User: The site on enamine deaminase RidA is largely helical and rich in alanine, with charged residues mixed in. How does a binder grip a surface whose side chains offer so little to hold?

The target sequence is: MRITIVVAALLWGGAATVAAQDHQVINPPGASVGLPFSSAVRVGNMLYLSGQIGNTPGTRQLADTGIAGQTKQAFENIKTVLAAAGSSLERVVKCTVFLLDIKDYAAMNAVYATYFPKDPPARSTVAGSGLALGARVEIECIATVGS

The starting minibinder, of 94 residues, is: GFAEFARKFVKGFLKFDFYFDENGNPLDPDDEEQRDNARTAAAYVIVLLLDRLEESGDLDDPELREELEEAMDEFDDYFDEDQRERIRRYRASQ

Predicted starting complex, target first:
């Protein structure tokens, strides 16, 4: 099916309006190819990140068996995606934390807090029945980007 | 700054009531698994703070160094071998 939408904006002086894509896909170098999701998507000045687990970059291996090390690595993976989009942890406005076990809450918090020493973002925390690769934590953030 | 955050965090680790569960209650000291997980995480954070305070140049504060030494002593049983080596490098540099 051909969908040709020509929006002819008549500007005196002859300029045509060009339709712009309403979002930009961000994938840092070495992101897994062929997965049915992007590392982040930018819409205007907002950036929506996929959840990150504590895997060693470029592998399917968790960097640590414990909650503290996995929380650290999940944030380092988030920082890589933010940097690829021209953003940073200071621009994060919300995170959602998914735990394998709610009893990890305090231990996760201890590491989490070191990444937001000032004005932490909004947050939700929930435990489920499982995470990818058997991870103990997954963290999904939303940030601002650009100016 | 980050030094002020680090001081609050280190002082909080020295008090058990710094640890809160998902309901906002202090951890039950009789739940050994939660307590040990929280202390293991605190040990991990102490080493992270050492790295960041060195990068920021904030380890020149003698009060902060004293508080870090108290925390490293309190959590001595919770550091793994790599973390102990990191602490030895810090102490050798003082």

Advisor: In general, by matching its shape without burying unpaired charges. All structures and outcomes here come from computation, with nothing measured in an experiment. Each design makes swaps in the incumbent, the best binder so far, and is judged against it.

User: Binder Tyr44, in helix 2, touches target Ala68, Gly69 and Lys72. Claim: tyrosine 44 to valine makes a better binder. Agree or disagree?

Advisor: Agree, it is predicted to bind better, and it becomes the incumbent. Valine still touches target Ala68 and Lys72, while binder Leu48 gains target Tyr115 and binder Gln34 hydrogen-bonds to the target's Lys103 backbone. The smaller side chain may let the helix settle more snugly.

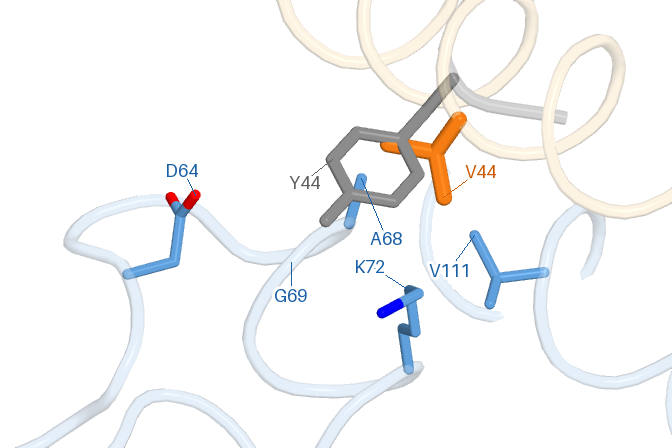
Tyrosine 44 to valine, with the old side chain gray, the new one orange, and target residues including Ala68, Gly69 and Lys72 blue. The close-ups each come from a single predicted structure, whose polar contacts are dashed; a bond that most other predictions lack is treated as absent in the text.

User: Binder Asn37, in helix 2, touches target Ile67 and hydrogen-bonds to target Asp104. Quick check on asparagine 37 to aspartate: gain, loss, or wash?

Advisor: A predicted loss, so the incumbent stays. No reliable pose emerges, but replacing a hydrogen-bond donor with a negative charge probably repels target Asp104.

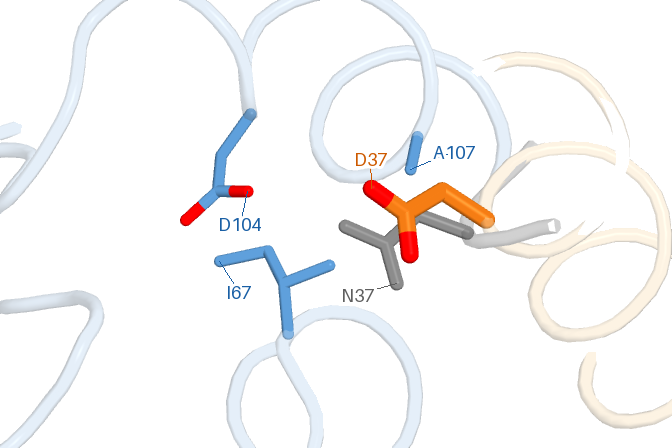
Asparagine 37 to aspartate, with target Ile67, Asp104 and Ala107.

User: In helix 2, binder Val45 touches target Ala110, Val111 and Thr114, and binder Leu48 meets target Lys72 and Tyr115. Is binding worse with valine 45 to leucine plus leucine 48 to alanine?

Advisor: Yes, far worse in the prediction, with no dependable pose. Leucine may crowd the target helix while alanine gives up nonpolar contact, but their effects cannot be separated.

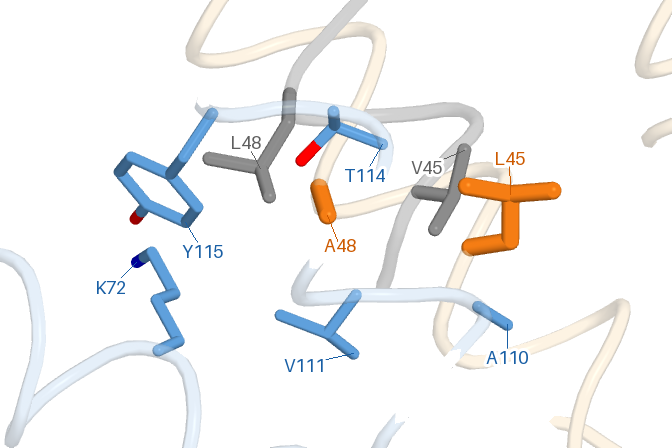
Valine 45 to leucine and leucine 48 to alanine, with target Lys72, Val111, Thr114 and Tyr115.

User: Binder Val44 touches target Ala68 and Lys72. With valine 44 to isoleucine, again alongside leucine 48 to alanine, is the complex more or less stable?

Advisor: Far less stable, as modelled, and the binder's placement is uncertain. The shared loss of binder Leu48 is a plausible cause, though neither design isolates it.

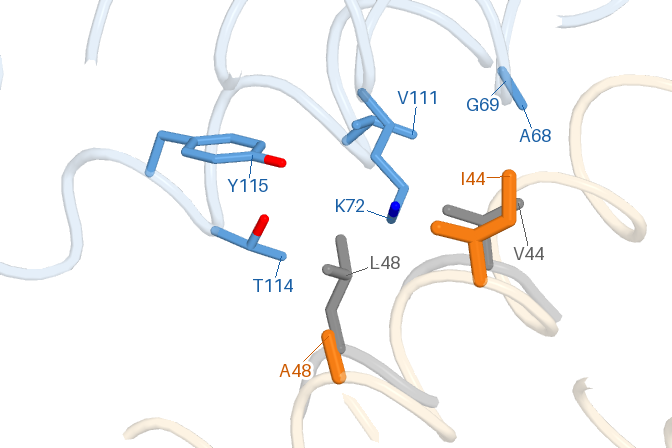
Valine 44 to isoleucine and leucine 48 to alanine, with target Ala68, Lys72 and Tyr115.

User: Binder Leu27, in a loop, rests on target Ala106. I'm curious whether leucine 27 to phenylalanine holds the target more firmly.

Advisor: No, about as firmly by prediction, so leucine stays. The ring also rests on target Ala106. Binder Pro26 gains target Tyr105, while binder Glu22 loses target Ile102 and Tyr105, among other shifts that may cancel out.

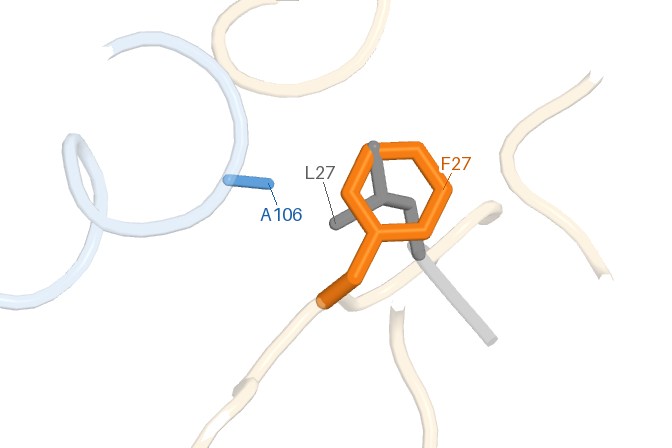
Leucine 27 to phenylalanine, with target Ala106.

User: Binder Gln34, in helix 2, hydrogen-bonds to the target's Lys103 backbone. Claim: glutamine 34 to aspartate improves binding. Agree or disagree?

Advisor: Disagree; predicted binding is far worse, with no trustworthy pose. Aspartate is shorter, charged and unable to donate a hydrogen bond, which may suit this stretch of backbone poorly despite the nearby lysine.

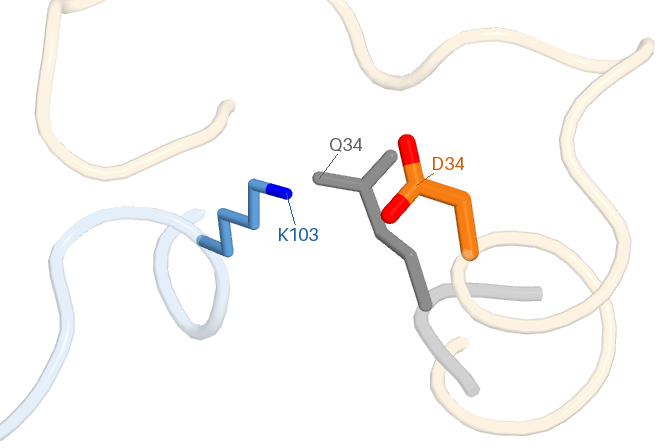
Glutamine 34 to aspartate, laid onto the earlier design's pose, with target Lys103.

User: Binder Tyr19, in a loop, has no consistent target contact. Does tyrosine 19 to phenylalanine bind worse than the incumbent?

Advisor: No, it is predicted to bind better, and it is carried forward. The ring lies against target Ala106 and Ala110, while binder Phe13 loses the latter and binder Val44 gains target Val111. Without its hydroxyl, the ring is probably easier to bury against alanine methyl groups.

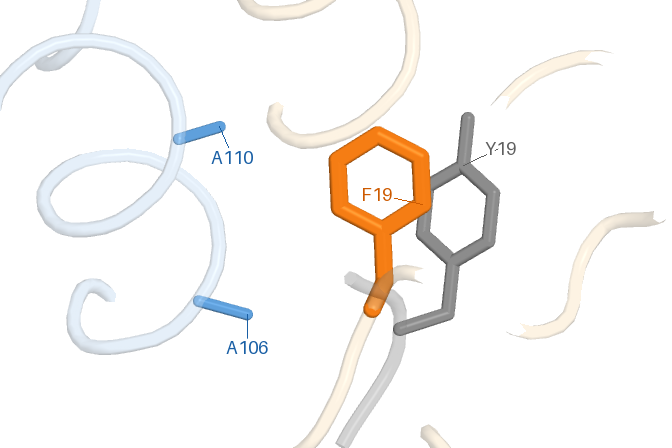
Tyrosine 19 to phenylalanine, with target Ala106 and Ala110.

User: Binder Ala41, in helix 2, faces target Ala107, and binder Val45 still meets target Ala110, Val111 and Thr114. Do alanine 41 to methionine and valine 45 to asparagine make the complex more or less stable?

Advisor: Far less stable, as computed, and no clear pose results. Methionine may be too long, asparagine too polar for this patch, or both.

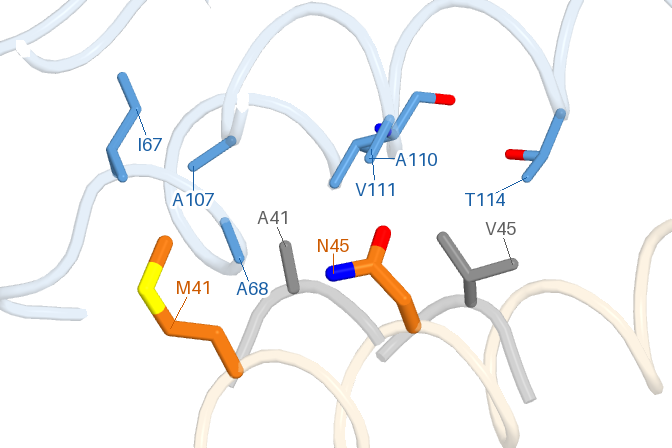
Alanine 41 to methionine and valine 45 to asparagine, with target Ala107, Ala110, Val111 and Thr114.

User: Binder Arg52, in helix 2, hydrogen-bonds to the target's Thr114 backbone and touches target Tyr115. I wonder whether arginine 52 to serine gives a firmer hold.

Advisor: No, the predicted hold is weaker. Serine keeps no regular contact with the target, probably because it is too short to reach.

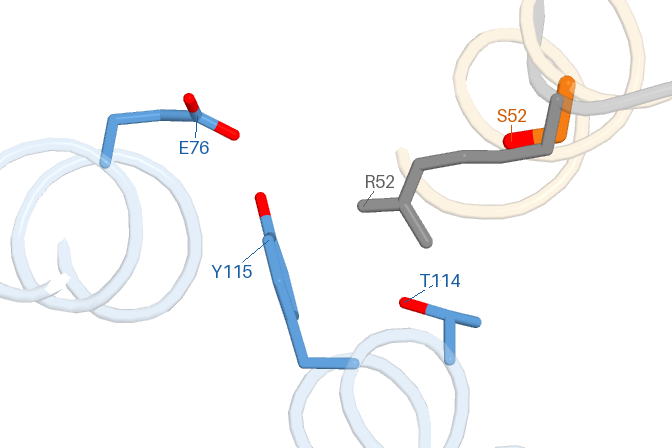
Arginine 52 to serine, with target Glu76, Thr114 and Tyr115.

User: Binder Phe9, in helix 1, covers target Ala110, Ala113 and Thr114, while binder Thr40, in helix 2, grazes target Ala68. Claim: phenylalanine 9 to arginine plus threonine 40 to tryptophan beats the incumbent. Agree or disagree?

Advisor: Agree, predicted binding improves, and both swaps are kept. Arginine hydrogen-bonds to the target's Ala110 backbone, while tryptophan only brushes target Ala68. Target Thr114 now meets binder Leu48 instead of Val45. The new bond may help, but neither swap can be credited alone.

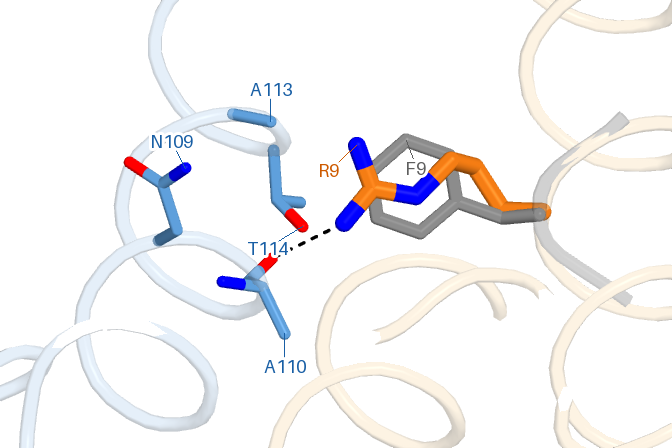
Phenylalanine 9 to arginine, with target Asn109, Ala110, Ala113 and Thr114.

User: Binder Phe2, in a loop, touches target Pro117, and binder Val44 meets target Ala68, Lys72 and Val111. Phenylalanine 2 to lysine with valine 44 to alanine: gain, loss, or wash?

Advisor: A large predicted loss, without a reliable pose. Both swaps plausibly remove nonpolar packing, and either could dominate.

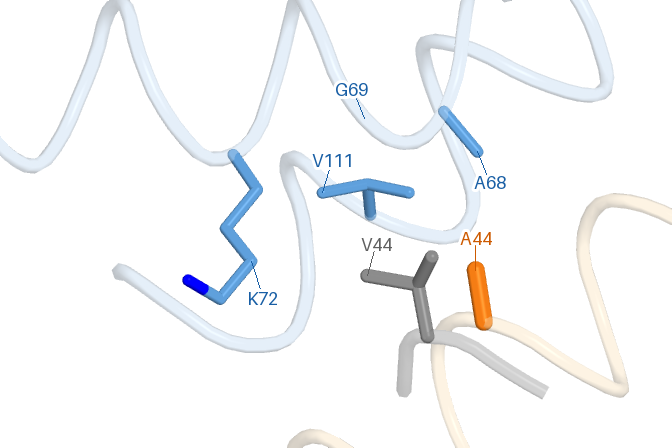
Valine 44 to alanine, with target Ala68, Gly69, Lys72 and Val111.

User: Binder Phe20, in a loop, only skims target Tyr105 and Ala106. Is phenylalanine 20 to proline worse at binding?

Advisor: No, it is better in the prediction and becomes the incumbent. Proline skims the same residues, but binder Phe19 gains target Asn109 and Ala113, and binder Arg9 adds a hydrogen bond to target Thr114. Binder Gln34 lets go of target Lys103, so that bond appears dispensable. Proline may stiffen the loop in a shape that presents the neighboring ring well.

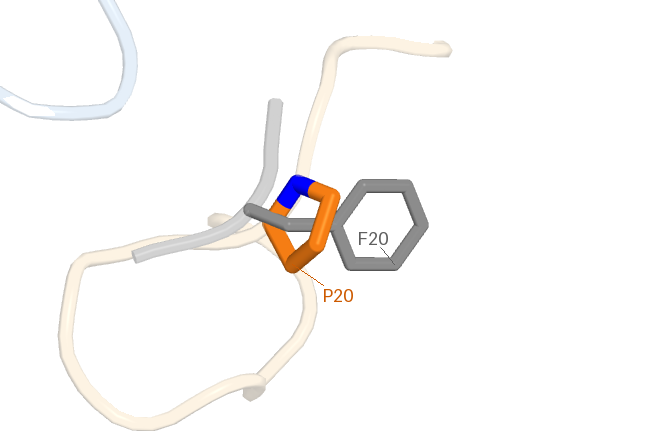
Phenylalanine 20 to proline, with no target residue close enough to be drawn.

User: Binder Glu22, in a loop, lies against target Ile102, Lys103 and Tyr105, and binder Ala41 against target Ala107. With glutamate 22 to phenylalanine and alanine 41 to valine, is the complex more or less stable?

Advisor: Far less stable, by prediction. Phenylalanine retains target Ile102 and Tyr105, and valine touches target Ala68 and Ala107, but binder Val44 and Leu48 both lose target Lys72. Extra bulk at binder position 41 may displace helix 2, though the loop swap could also contribute.

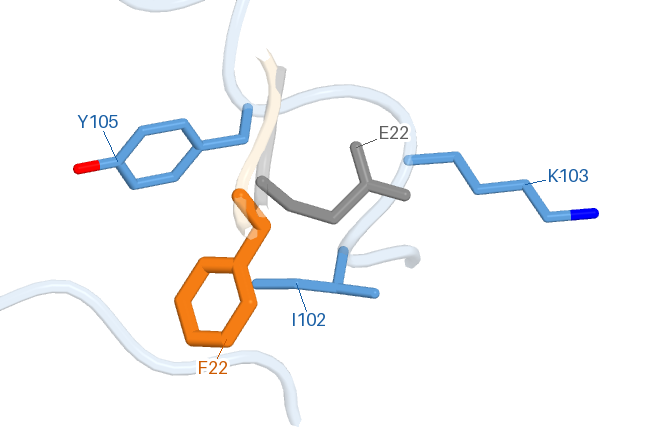
Glutamate 22 to phenylalanine, with target Ile102, Lys103 and Tyr105.

User: At that same contact with target Ala107, I'm curious whether alanine 41 to tryptophan alone binds more firmly.

Advisor: No, far less firmly, as modelled. Tryptophan touches target Ala106 and Ala107, but binder Val44 loses target Lys72, and an unfavorable approach of binder Asp80 to target Asp64 also disappears. That relief evidently does not compensate. Every enlargement tried at binder position 41 accompanies a large loss, suggesting there is little room.

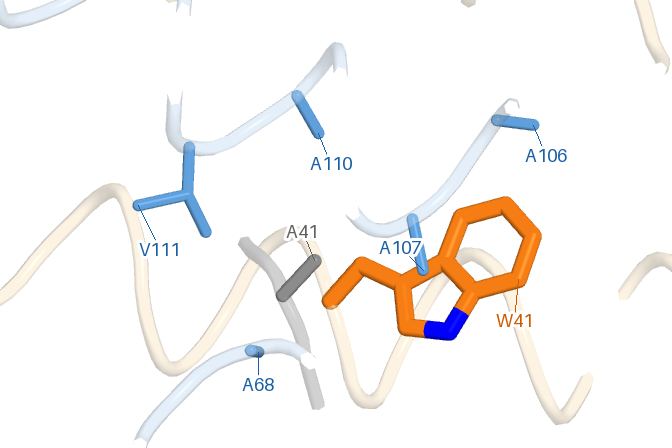
Alanine 41 to tryptophan, with target Ala68, Ala106, Ala107, Ala110 and Val111.

User: Binder Arg9 hydrogen-bonds to the target's Thr114 and the backbone of its Ala110. Claim: arginine 9 to threonine makes a better binder. Agree or disagree?

Advisor: Disagree; predicted binding is about equal, so arginine stays. Threonine makes no lasting contact, but binder Phe5 gains target Ala113 and binder Val45 gains target Ala110. This packing may offset the missing hydrogen bonds, which do not seem essential.

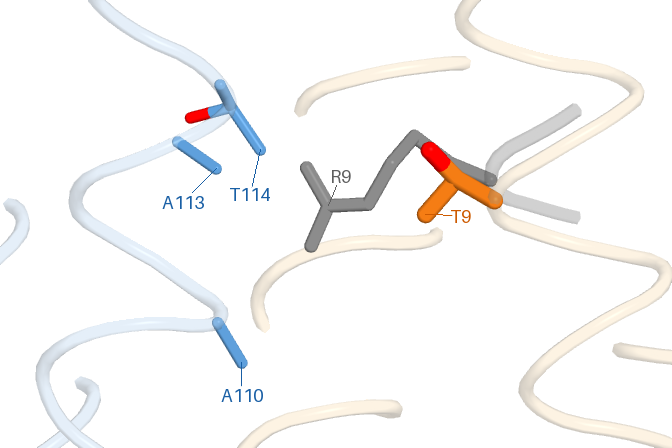
Arginine 9 to threonine, with target Ala110, Ala113 and Thr114.

User: In helix 2, binder Asn37 now just brushes target Ala107, and binder Leu49 grazes target Thr114. Asparagine 37 to tyrosine with leucine 49 to phenylalanine: gain, loss, or wash?

Advisor: A large computed loss. Tyrosine lightly touches target Asp104 and Ala107. Phenylalanine settles against target Thr114, which loses its contacts with binder Arg9 and Leu48. The ring may displace them, but the tyrosine's share is unknown.

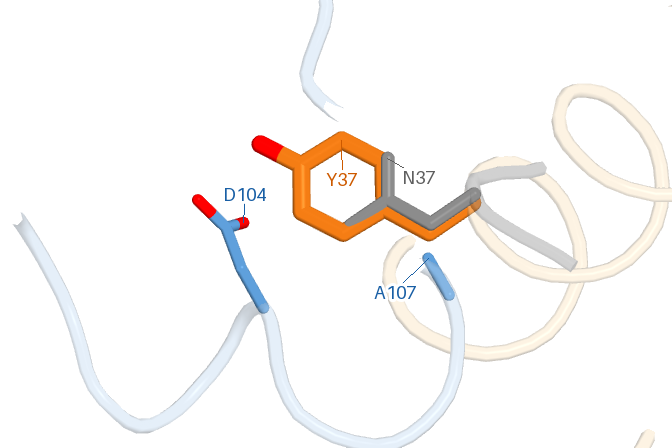
Asparagine 37 to tyrosine, with target Asp104 and Ala107.

User: Which design is best overall?

Advisor: The one combining tyrosine 44 to valine, tyrosine 19 to phenylalanine, phenylalanine 9 to arginine, threonine 40 to tryptophan and phenylalanine 20 to proline. It is predicted to bind far better than the start, with a confidently modelled interface.

Its sequence is: GFAEFARKRVKGFLKFDFFPDENGNPLDPDDEEQRDNARWAAAVVIVLLLDRLEESGDLDDPELREELEEAMDEFDDYFDEDQRERIRRYRASQ

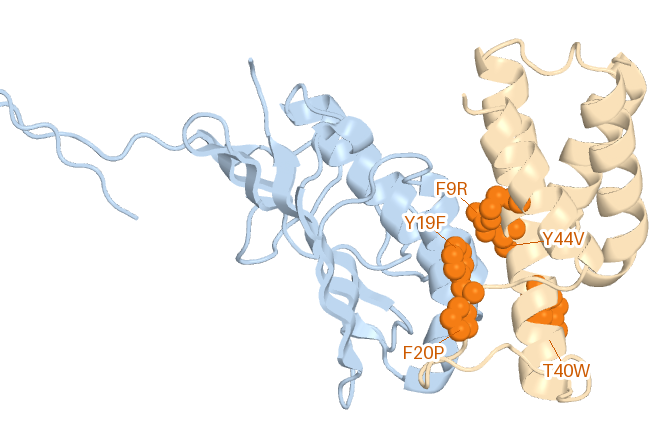
The whole final complex, with the target pale blue, the binder pale orange, and side chains that differ from the start as orange spheres.

User: What does this target want from a binder?

Advisor: The predictions favor a closely fitted nonpolar face on helix 2. Binder Ala41 sits on target Ala107, while binder Val44, Val45 and Leu48 cover target Ala68, Lys72, Val111, Thr114 and Tyr115. In the binder's loop, they favor a nonpolar ring at 19, over target Ala110 and Ala113, with proline beside it. Binder Glu22 and Leu27 extend the contact around target Tyr105 and Ala106, and binder Phe2 and Phe5 cover target Pro117. Arginine is preferred to serine at binder position 52, while positions 9 and 27 allow some variation.

The predictions disfavor bulk at binder position 41, tyrosine at 44, and aspartate at 34 or 37. Trimming binder Val44 or Leu48 to alanine, or replacing its Phe2 or Val45, also looks risky, though that evidence comes only from paired swaps.